Interviewer: A glutamate juts from a helix on the target, surrounded by leucines. The protein is a TonB C-terminal domain-containing protein from unclassified Acidobacteriota, possibly just one domain of it, and the design is an 82-residue minibinder.

The target sequence: MQLDVSNFCCPEYIEQMVTLIQRNWQQNQGIRGSTVMKFTITRGGSIQGVMLERPSGFLALDLAAERALLITRLPELPPQFPNPTLTVNITFDYR

The starting binder: DEVKDVLRGSAMEYDGKLYFLAIYEYDGVTYEEVLFEENGKYYYAEVGDPDKPKPLEEKPKSVRKKQIKAYKKYKKLYLANQ

Modelled complex:
């Protein structure tokens, strides 16, 4: 699982986010592929605006990625982050 | 017999059908299902097994009503954002 961020202030928040999303991600689907999702994190840690950015070609893989995001609760954005929201792309790699 | 906590993401289009993930609670049990429509009929499958759909008619009436209403709403939003 890879996040598309550079020069982000707060690497510990990225580690927390990846850990929490991975916990809810059912990686073992029996199919290889890659799904890219886009989503927005509010200041309070809510995930919104979940979109399928790049489909894998397999409904099962794309559903597992979307599910992982929808059921994940994140911590509040760090106070040193200057914007009210953070929009990220995340790649789910099914091995 | 009351449906609670319906969560939905973006539409996923495969082979001309729109699929919507629904996560909801009914009678104390959480369901994670994909919903789609084909030829005027509605179907659901477990998110982990999307190739094994069942007619939505197999669900309790309160679930069917909520899911169809939600499907129509989110399809309308999806088409408006094309």
């Amino acid at each position: 699982m890879q996040l598309d961020v550079s020069n982000f202030c707060c690497p510990e928040y990225i580690e927390q986010m990846v850990t929490l999303i991975q916990r809810n991600w059912q990686q073992n689907q029996g199919i290889r592929g890659s799904t890219v999702m886009k989503f927005t994190i509010t200041r309070g840690g809510s995930i919104q605006g979940v979109m399928l950015e790049r489909p894998s070609g397999f409904l099962a893989l794309d559903l597992a990625a979307e599910r992982a995001l929808l059921i994940t609760r994140l911590p509040e954005l760090p106070p040193q982050f200057p914007n009210p929201t953070l929009t990220v792309n995340i790649t789910f790699d099914y091995r | 017999d009351e449906v609670k906590d319906v969560l939905r993401g973006s539409a996923m289009e495969y082979d001309g059908k729109l699929y919507f993930l629904a996560i909801y609670e009914y009678d104390g049990v959480t369901y994670e299902e994909v919903l789609f429509e084909e030829n005027g009929k509605y179907y659901y499958a477990e998110v982990g097994d999307p190739d094994k759909p069942k007619p939505l008619e197999e669900k309790p009436k309160s679930v069917r009503k909520k899911q169809i209403k939600a499907y129509k709403k989110y399809k309308k939003l999806y088409l408006a954002n094309q």

How do they meet?

Designer: Binder strands and loops lie across that glutamate, Glu66, and the target's nearby Leu59, Leu63, Arg67 and Leu70. Every structure and outcome here is a computed prediction, untested by experiment. Changes are always in the binder, and each candidate is compared with the parent sequence, the best design so far.

Interviewer: Take Glu32Asp. This third-strand glutamate forms a salt bridge with the target's Arg67.

Designer: It is a predicted loss, so the parent sequence stands. The shorter aspartate still makes the bridge, leaving the drop unexplained by the contacts.

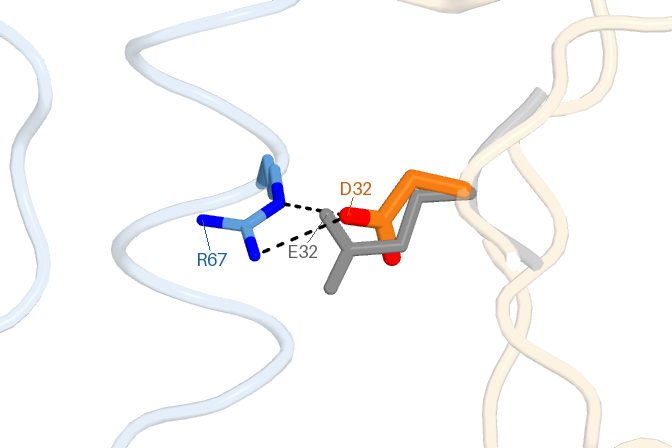
Glu32Asp beside Arg67, with the old side chain gray, the new one orange and target residues blue. Dashes in these pictures mark polar contacts in a single prediction; some don't hold up in repeat predictions, and the text doesn't count them.

Interviewer: And Ser10Asn? This loop serine only grazes the target's Val50 and Glu66.

Designer: That is a predicted gain, and it enters the parent sequence. Asn10 hydrogen-bonds to Glu66 and rests against the target's Leu70, while binder Val47 reaches Arg67. The longer polar side chain probably anchors the loop better.

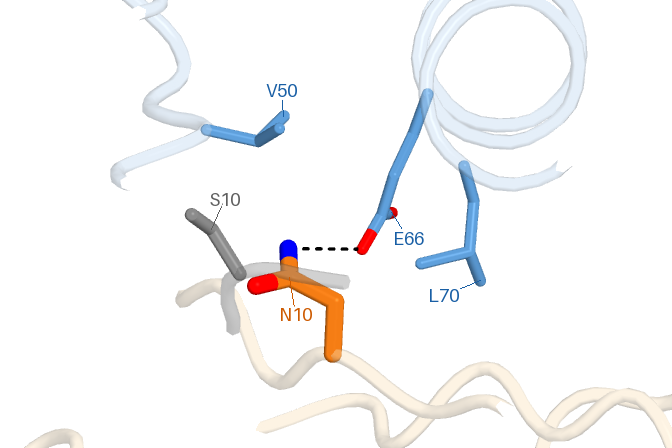
Ser10Asn with the target's Val50, Glu66 and Leu70.

Interviewer: What about Glu32Gly, removing the side chain that pairs with the target's Arg67?

Designer: It is predicted to be tolerated, but is not kept. Glycine makes no lasting contact, which suggests the salt bridge is dispensable.

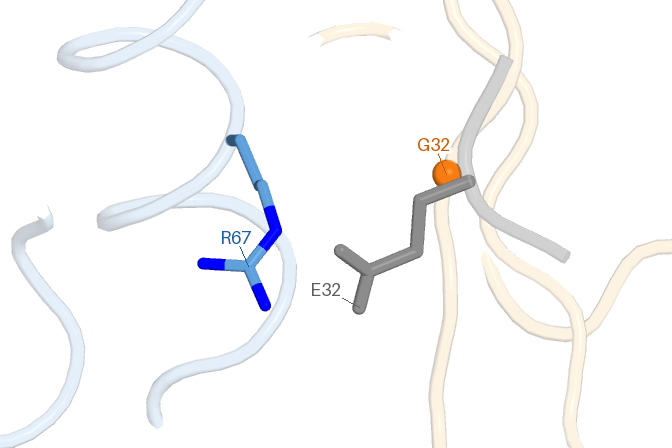
Glu32Gly near the target's Arg67.

Interviewer: Met12Lys alters a first-strand residue touching the target's Met37, Met51, Leu52 and Glu66.

Designer: The model finds it about as likely to bind, and methionine stays. Lysine lies along the target's Leu52 and Leu63 and forms a salt bridge with Glu66, while binder Asn10 switches to bonding Glu66 through backbone. Gains and losses may cancel.

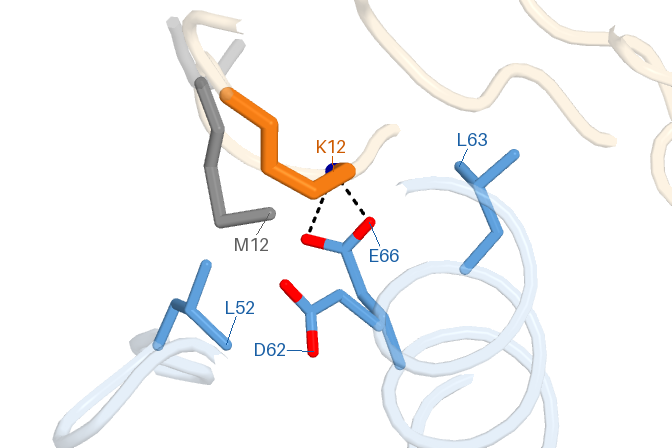
Met12Lys with the target's Leu52, Asp62, Leu63 and Glu66.

Interviewer: Consider Lys4Ile with Asn10Trp. Lys4 has no regular target partner; Asn10 bonds to the target's Glu66 and touches Leu70.

Designer: The pair is a large predicted loss. Ile4 remains free of the target, while tryptophan spreads over its Ile47, Val50, Glu66, Leu69 and Leu70 without the hydrogen bond. Greasy bulk may be a poor substitute for that bond, though either change could be responsible.

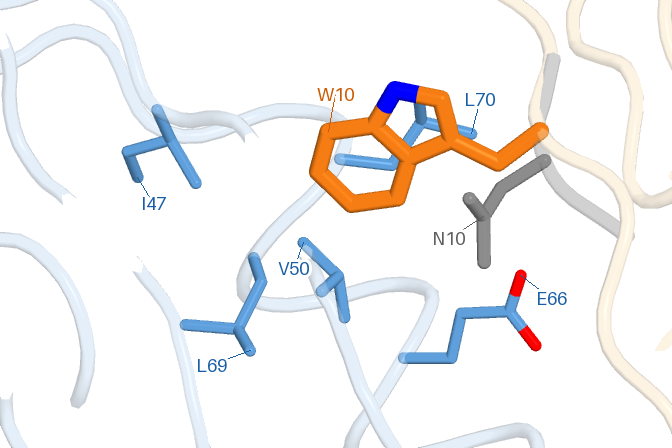
Asn10Trp with the target's Ile47, Val50, Glu66, Leu69 and Leu70.

Interviewer: How about Arg8Phe with Phe20Leu? Loop residue Arg8 leans on the target's Leu70, close to its Arg73. Phe20, in the second strand, has no stable target contact.

Designer: Together they are predicted to be advantageous, and both join the parent sequence. Phe8 just brushes Leu70, and Leu20 stays off the interface. Binder Tyr14 gains a hydrogen bond to the target's Asp62, and Asn10 now bonds Glu66 through backbone. Relieving repulsion between the arginines may help, but neither change is tested alone.

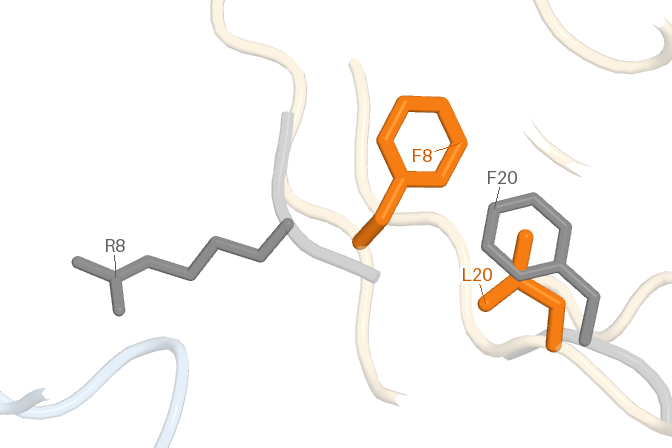
Arg8Phe and Phe20Leu, with no target residue close enough to draw.

Interviewer: Then Phe8Leu, where the ring lightly touches the target's Leu70?

Designer: The prediction is unchanged, and Phe8 remains. Leucine makes the same glancing contact, so an aromatic ring seems unnecessary.

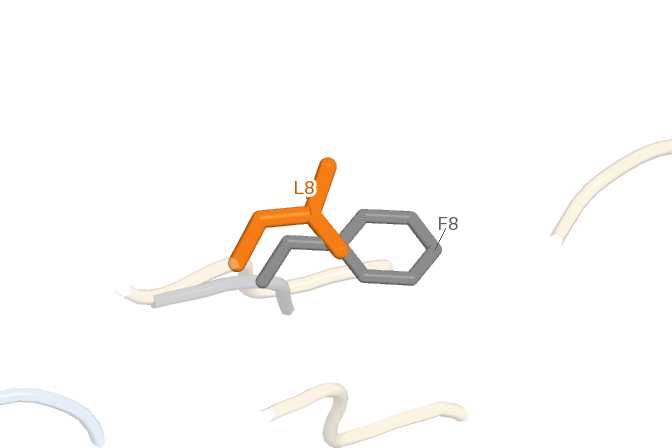
Phe8Leu, with no target residue near enough to show.

Interviewer: Leu21Tyr replaces a second-strand leucine nestled against the target's Glu66, Arg67 and Leu70.

Designer: It is far less likely to bind, by the model. Tyrosine keeps Arg67 and Leu70 but trades Glu66 for the target's Leu63, which binder Val47 loses. A rigid ring probably fits poorly here and disturbs its neighbours.

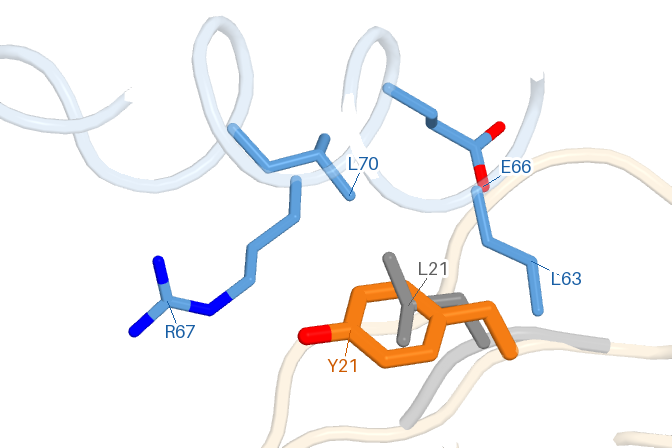
Leu21Tyr with the target's Leu63, Glu66, Arg67 and Leu70.

Interviewer: What of Pro55Leu, at a binder loop position with no consistent target contact?

Designer: Neither gain nor loss is predicted, so proline stays. Leu55 also misses the target, and a new contact between binder Leu7 and the target's Leu70 brings no evident benefit.

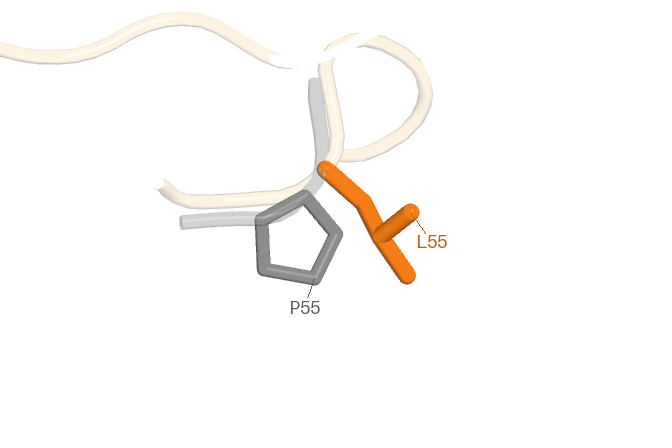
Pro55Leu, with no target residue within drawing range.

Interviewer: Tyr19Ile comes with Ile23Leu, both in the second strand. Tyr19 rests on the target's Leu59, and Ile23 skims Arg67 and Ile71.

Designer: They are predicted to be very damaging. Ile19 retains Leu59 and Leu23 meets the target's Leu70, but binder Leu21 loses Leu70 and Met12 loses Glu66, both picking up Leu63. The sheet may sit less well on the helix, through either change or both.

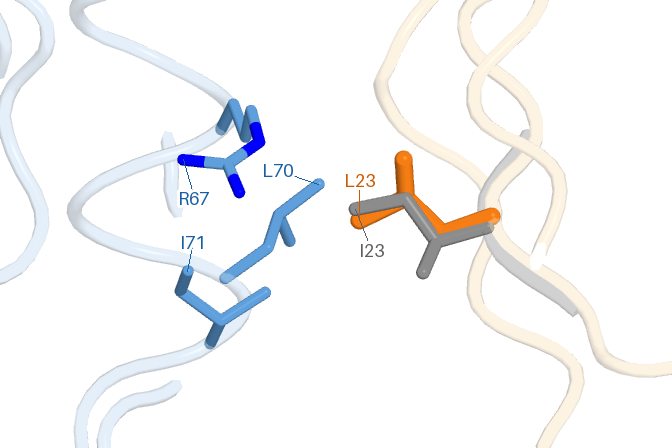
Ile23Leu with the target's Arg67, Leu70 and Ile71.

Interviewer: And Pro50Thr? This binder loop proline sits against the target's Ala60.

Designer: It is predicted to be tolerated, without displacing the parent sequence. Threonine touches the target's Leu59 instead, and binder Leu21 picks up Leu63 as Val47 releases it. This edge of the interface appears adaptable.

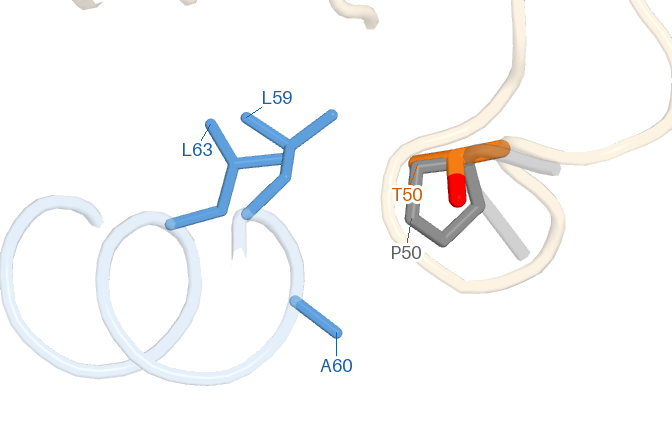
Pro50Thr with the target's Leu59, Ala60 and Leu63.

Interviewer: Suppose Gly9His accompanies Glu32Tyr. Loop residue Gly9 grazes the target's Glu66 and Leu70, and Glu32 pairs with Arg67.

Designer: The predicted loss is large. The model cannot place this binder with confidence, so there are no reliable contacts to explain it or to separate the changes.

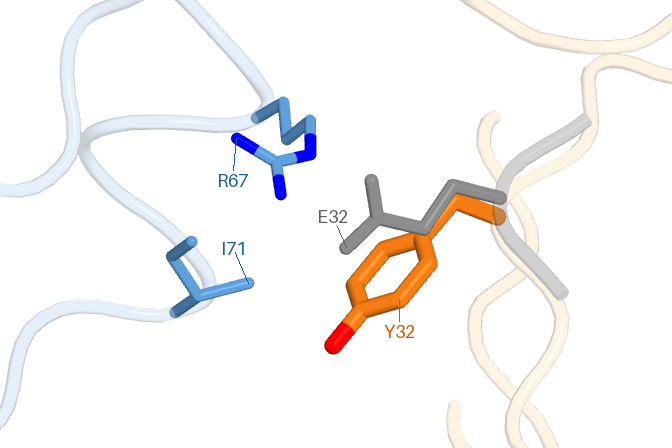
Glu32Tyr near the target's Arg67 and Ile71.

Interviewer: What happens with Gly9Leu and Val34Ile? The glycine lies lightly on the target's Glu66 and Leu70, and third-strand Val34 contacts Leu63.

Designer: By the model, this candidate is much less likely to bind. Leu9 finds no lasting partner, and Ile34 keeps Leu63. Binder Phe8 settles onto the target's Leu70 and Ile71, but Asn10 exchanges its backbone bond to Glu66 for another hydrogen bond, and Tyr14 loses its bond to Asp62. The loop may need glycine's flexibility, although the larger Ile34 could also contribute.

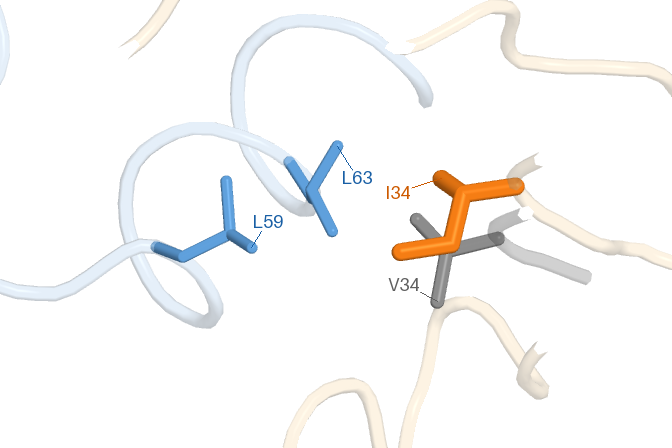
Val34Ile with the target's Leu59 and Leu63.

Interviewer: Gly9Lys with Tyr19Leu alters that same glycine beside the target's Glu66 and Leu70, plus the tyrosine on Leu59.

Designer: A predicted loss follows. Lys9 brushes Leu70 and Leu19 keeps Leu59. Binder Asn10 still bonds to Glu66, but loses its backbone-mediated bonds to that residue and the target's Val50. This again suggests a disturbed loop, without clearing Tyr19Leu.

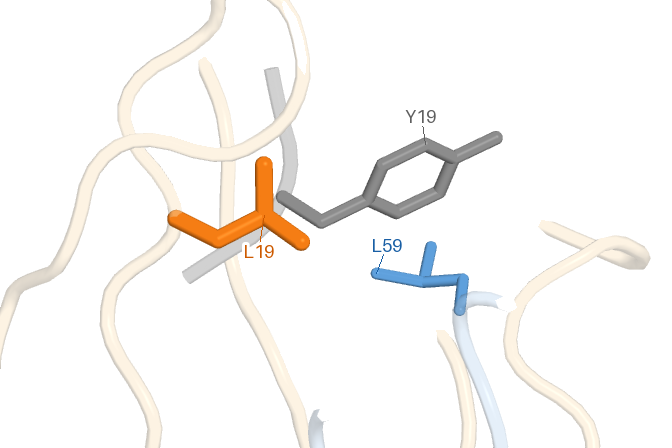
Tyr19Leu beside the target's Leu59.

Interviewer: How does Ser62Lys fare? This serine, in the binder's helix, makes no regular contact with the target.

Designer: It comes out neutral in the prediction and is not adopted. Lysine makes none either, which probably explains the indifference.

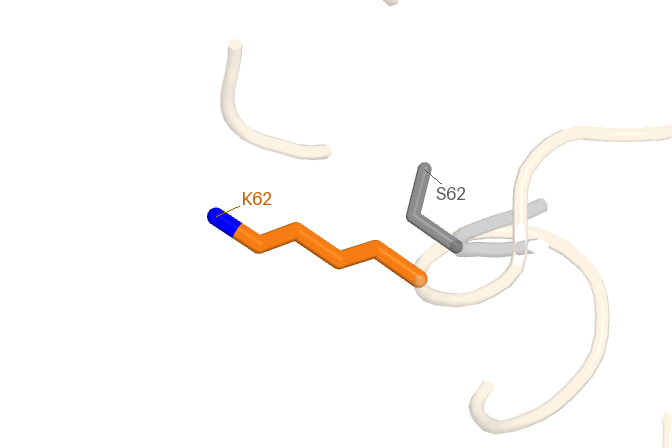
Ser62Lys, with no target residue close enough to appear.

Interviewer: Take Tyr14Phe with Leu21His. First-strand Tyr14 lies against the target's Gly57, Phe58 and Leu59 and hydrogen-bonds to Asp62. Leu21 meets Glu66, Arg67 and Leu70.

Designer: This combination is predicted to be severely damaging. Phe14 keeps Phe58 and Leu59, but has no hydroxyl for Asp62. His21 bonds to Glu66 and touches Leu63 and Arg67, yet abandons Leu70. The missing hydroxyl and a polar ring on a greasy patch are both plausible causes.

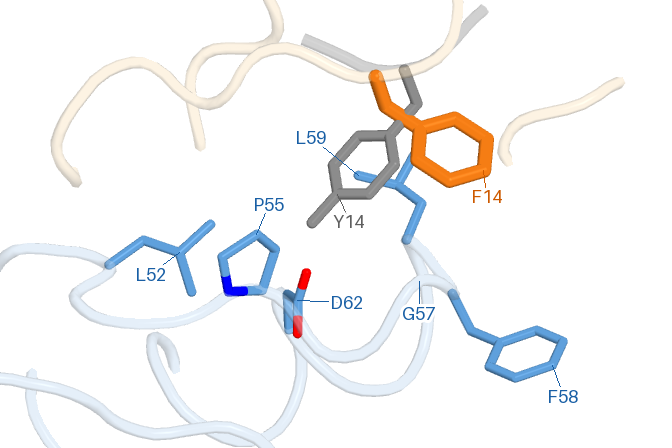
Tyr14Phe with target residues including Gly57, Phe58, Leu59 and Asp62.

Interviewer: And Glu32Gln, taking the charge from the partner of the target's Arg67?

Designer: It is about as likely to bind, by the model, and glutamate stays. Glutamine hydrogen-bonds to Arg67 instead, further evidence that the charge is optional.

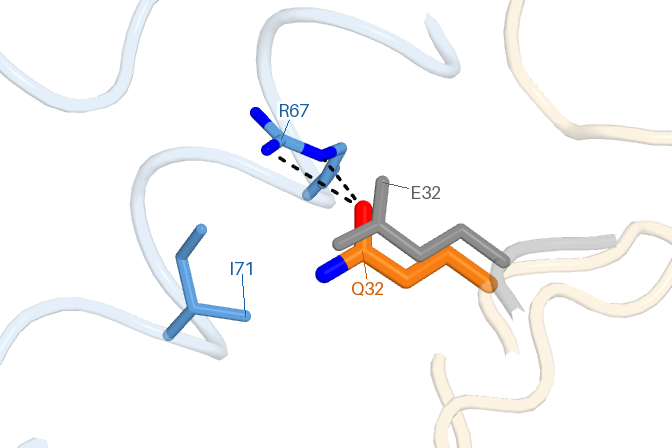
Glu32Gln with the target's Arg67 and Ile71.

Interviewer: What about Leu21Phe with Glu32Asp? The leucine touches the target's Glu66, Arg67 and Leu70, and the glutamate bridges to Arg67.

Designer: That gives a large predicted loss. Phe21 keeps those partners and adds the target's Leu63, and Asp32 keeps the bridge. However, binder Asn10 loses its bonds to the target's Val50 and Glu66, and Met12 leaves Leu52. Glu32Asp alone is a smaller loss in an earlier parent sequence, so the ring probably adds harm by displacing its neighbours.

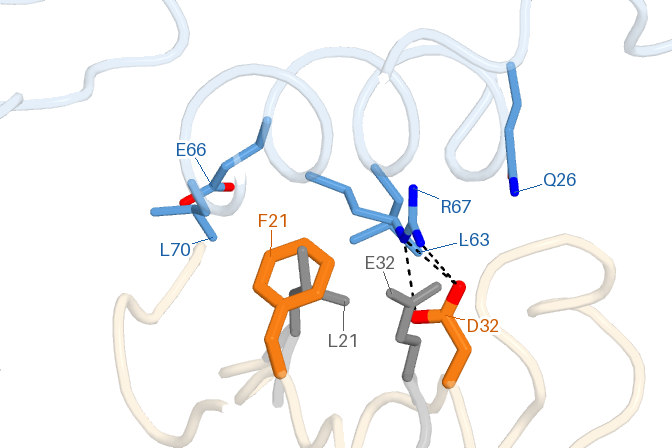
Leu21Phe and Glu32Asp with the target's Gln26, Leu63, Glu66, Arg67 and Leu70.

Interviewer: Which design comes out best overall?

Designer: The one carrying Arg8Phe, Ser10Asn and Phe20Leu. It is more likely to bind than the starting design, by the model, and its interface is confidently predicted.

Its sequence: DEVKDVLFGNAMEYDGKLYLLAIYEYDGVTYEEVLFEENGKYYYAEVGDPDKPKPLEEKPKSVRKKQIKAYKKYKKLYLANQ

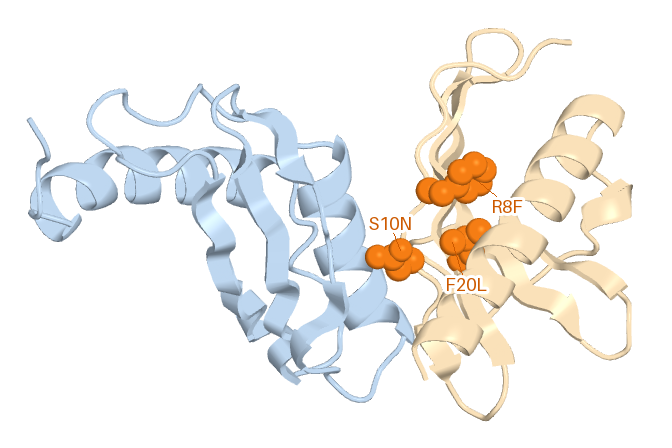
The final complex, with the target pale blue, the binder pale orange and side chains that differ from the start as orange spheres.

Interviewer: So what does this target want from a binder?

Designer: The predictions favor a nonpolar face across the target's helical leucines, with hydrogen bonds at its edges. Binder Leu21 lies against Glu66, Arg67 and Leu70, Val34 and Val47 cover Leu63, and Tyr19 covers Leu59. Asparagine suits binder position 10, bonding to Glu66 and the backbone of the target's Val50. Tyr14 offers a ring for Phe58 and Leu59 and a hydroxyl for Asp62.

There is latitude elsewhere in the binder: methionine or lysine at 12, phenylalanine or leucine at 8, proline or threonine at 50, and glutamate, glutamine or glycine at 32.

The predictions argue against rings at 21 and aspartate at 32. They also discourage tryptophan at 10 and replacing Gly9, Tyr14 or Tyr19, though that evidence comes only from paired changes. Above all, they favor side chains that fit without unsettling their neighbours over ones that merely touch more of the target.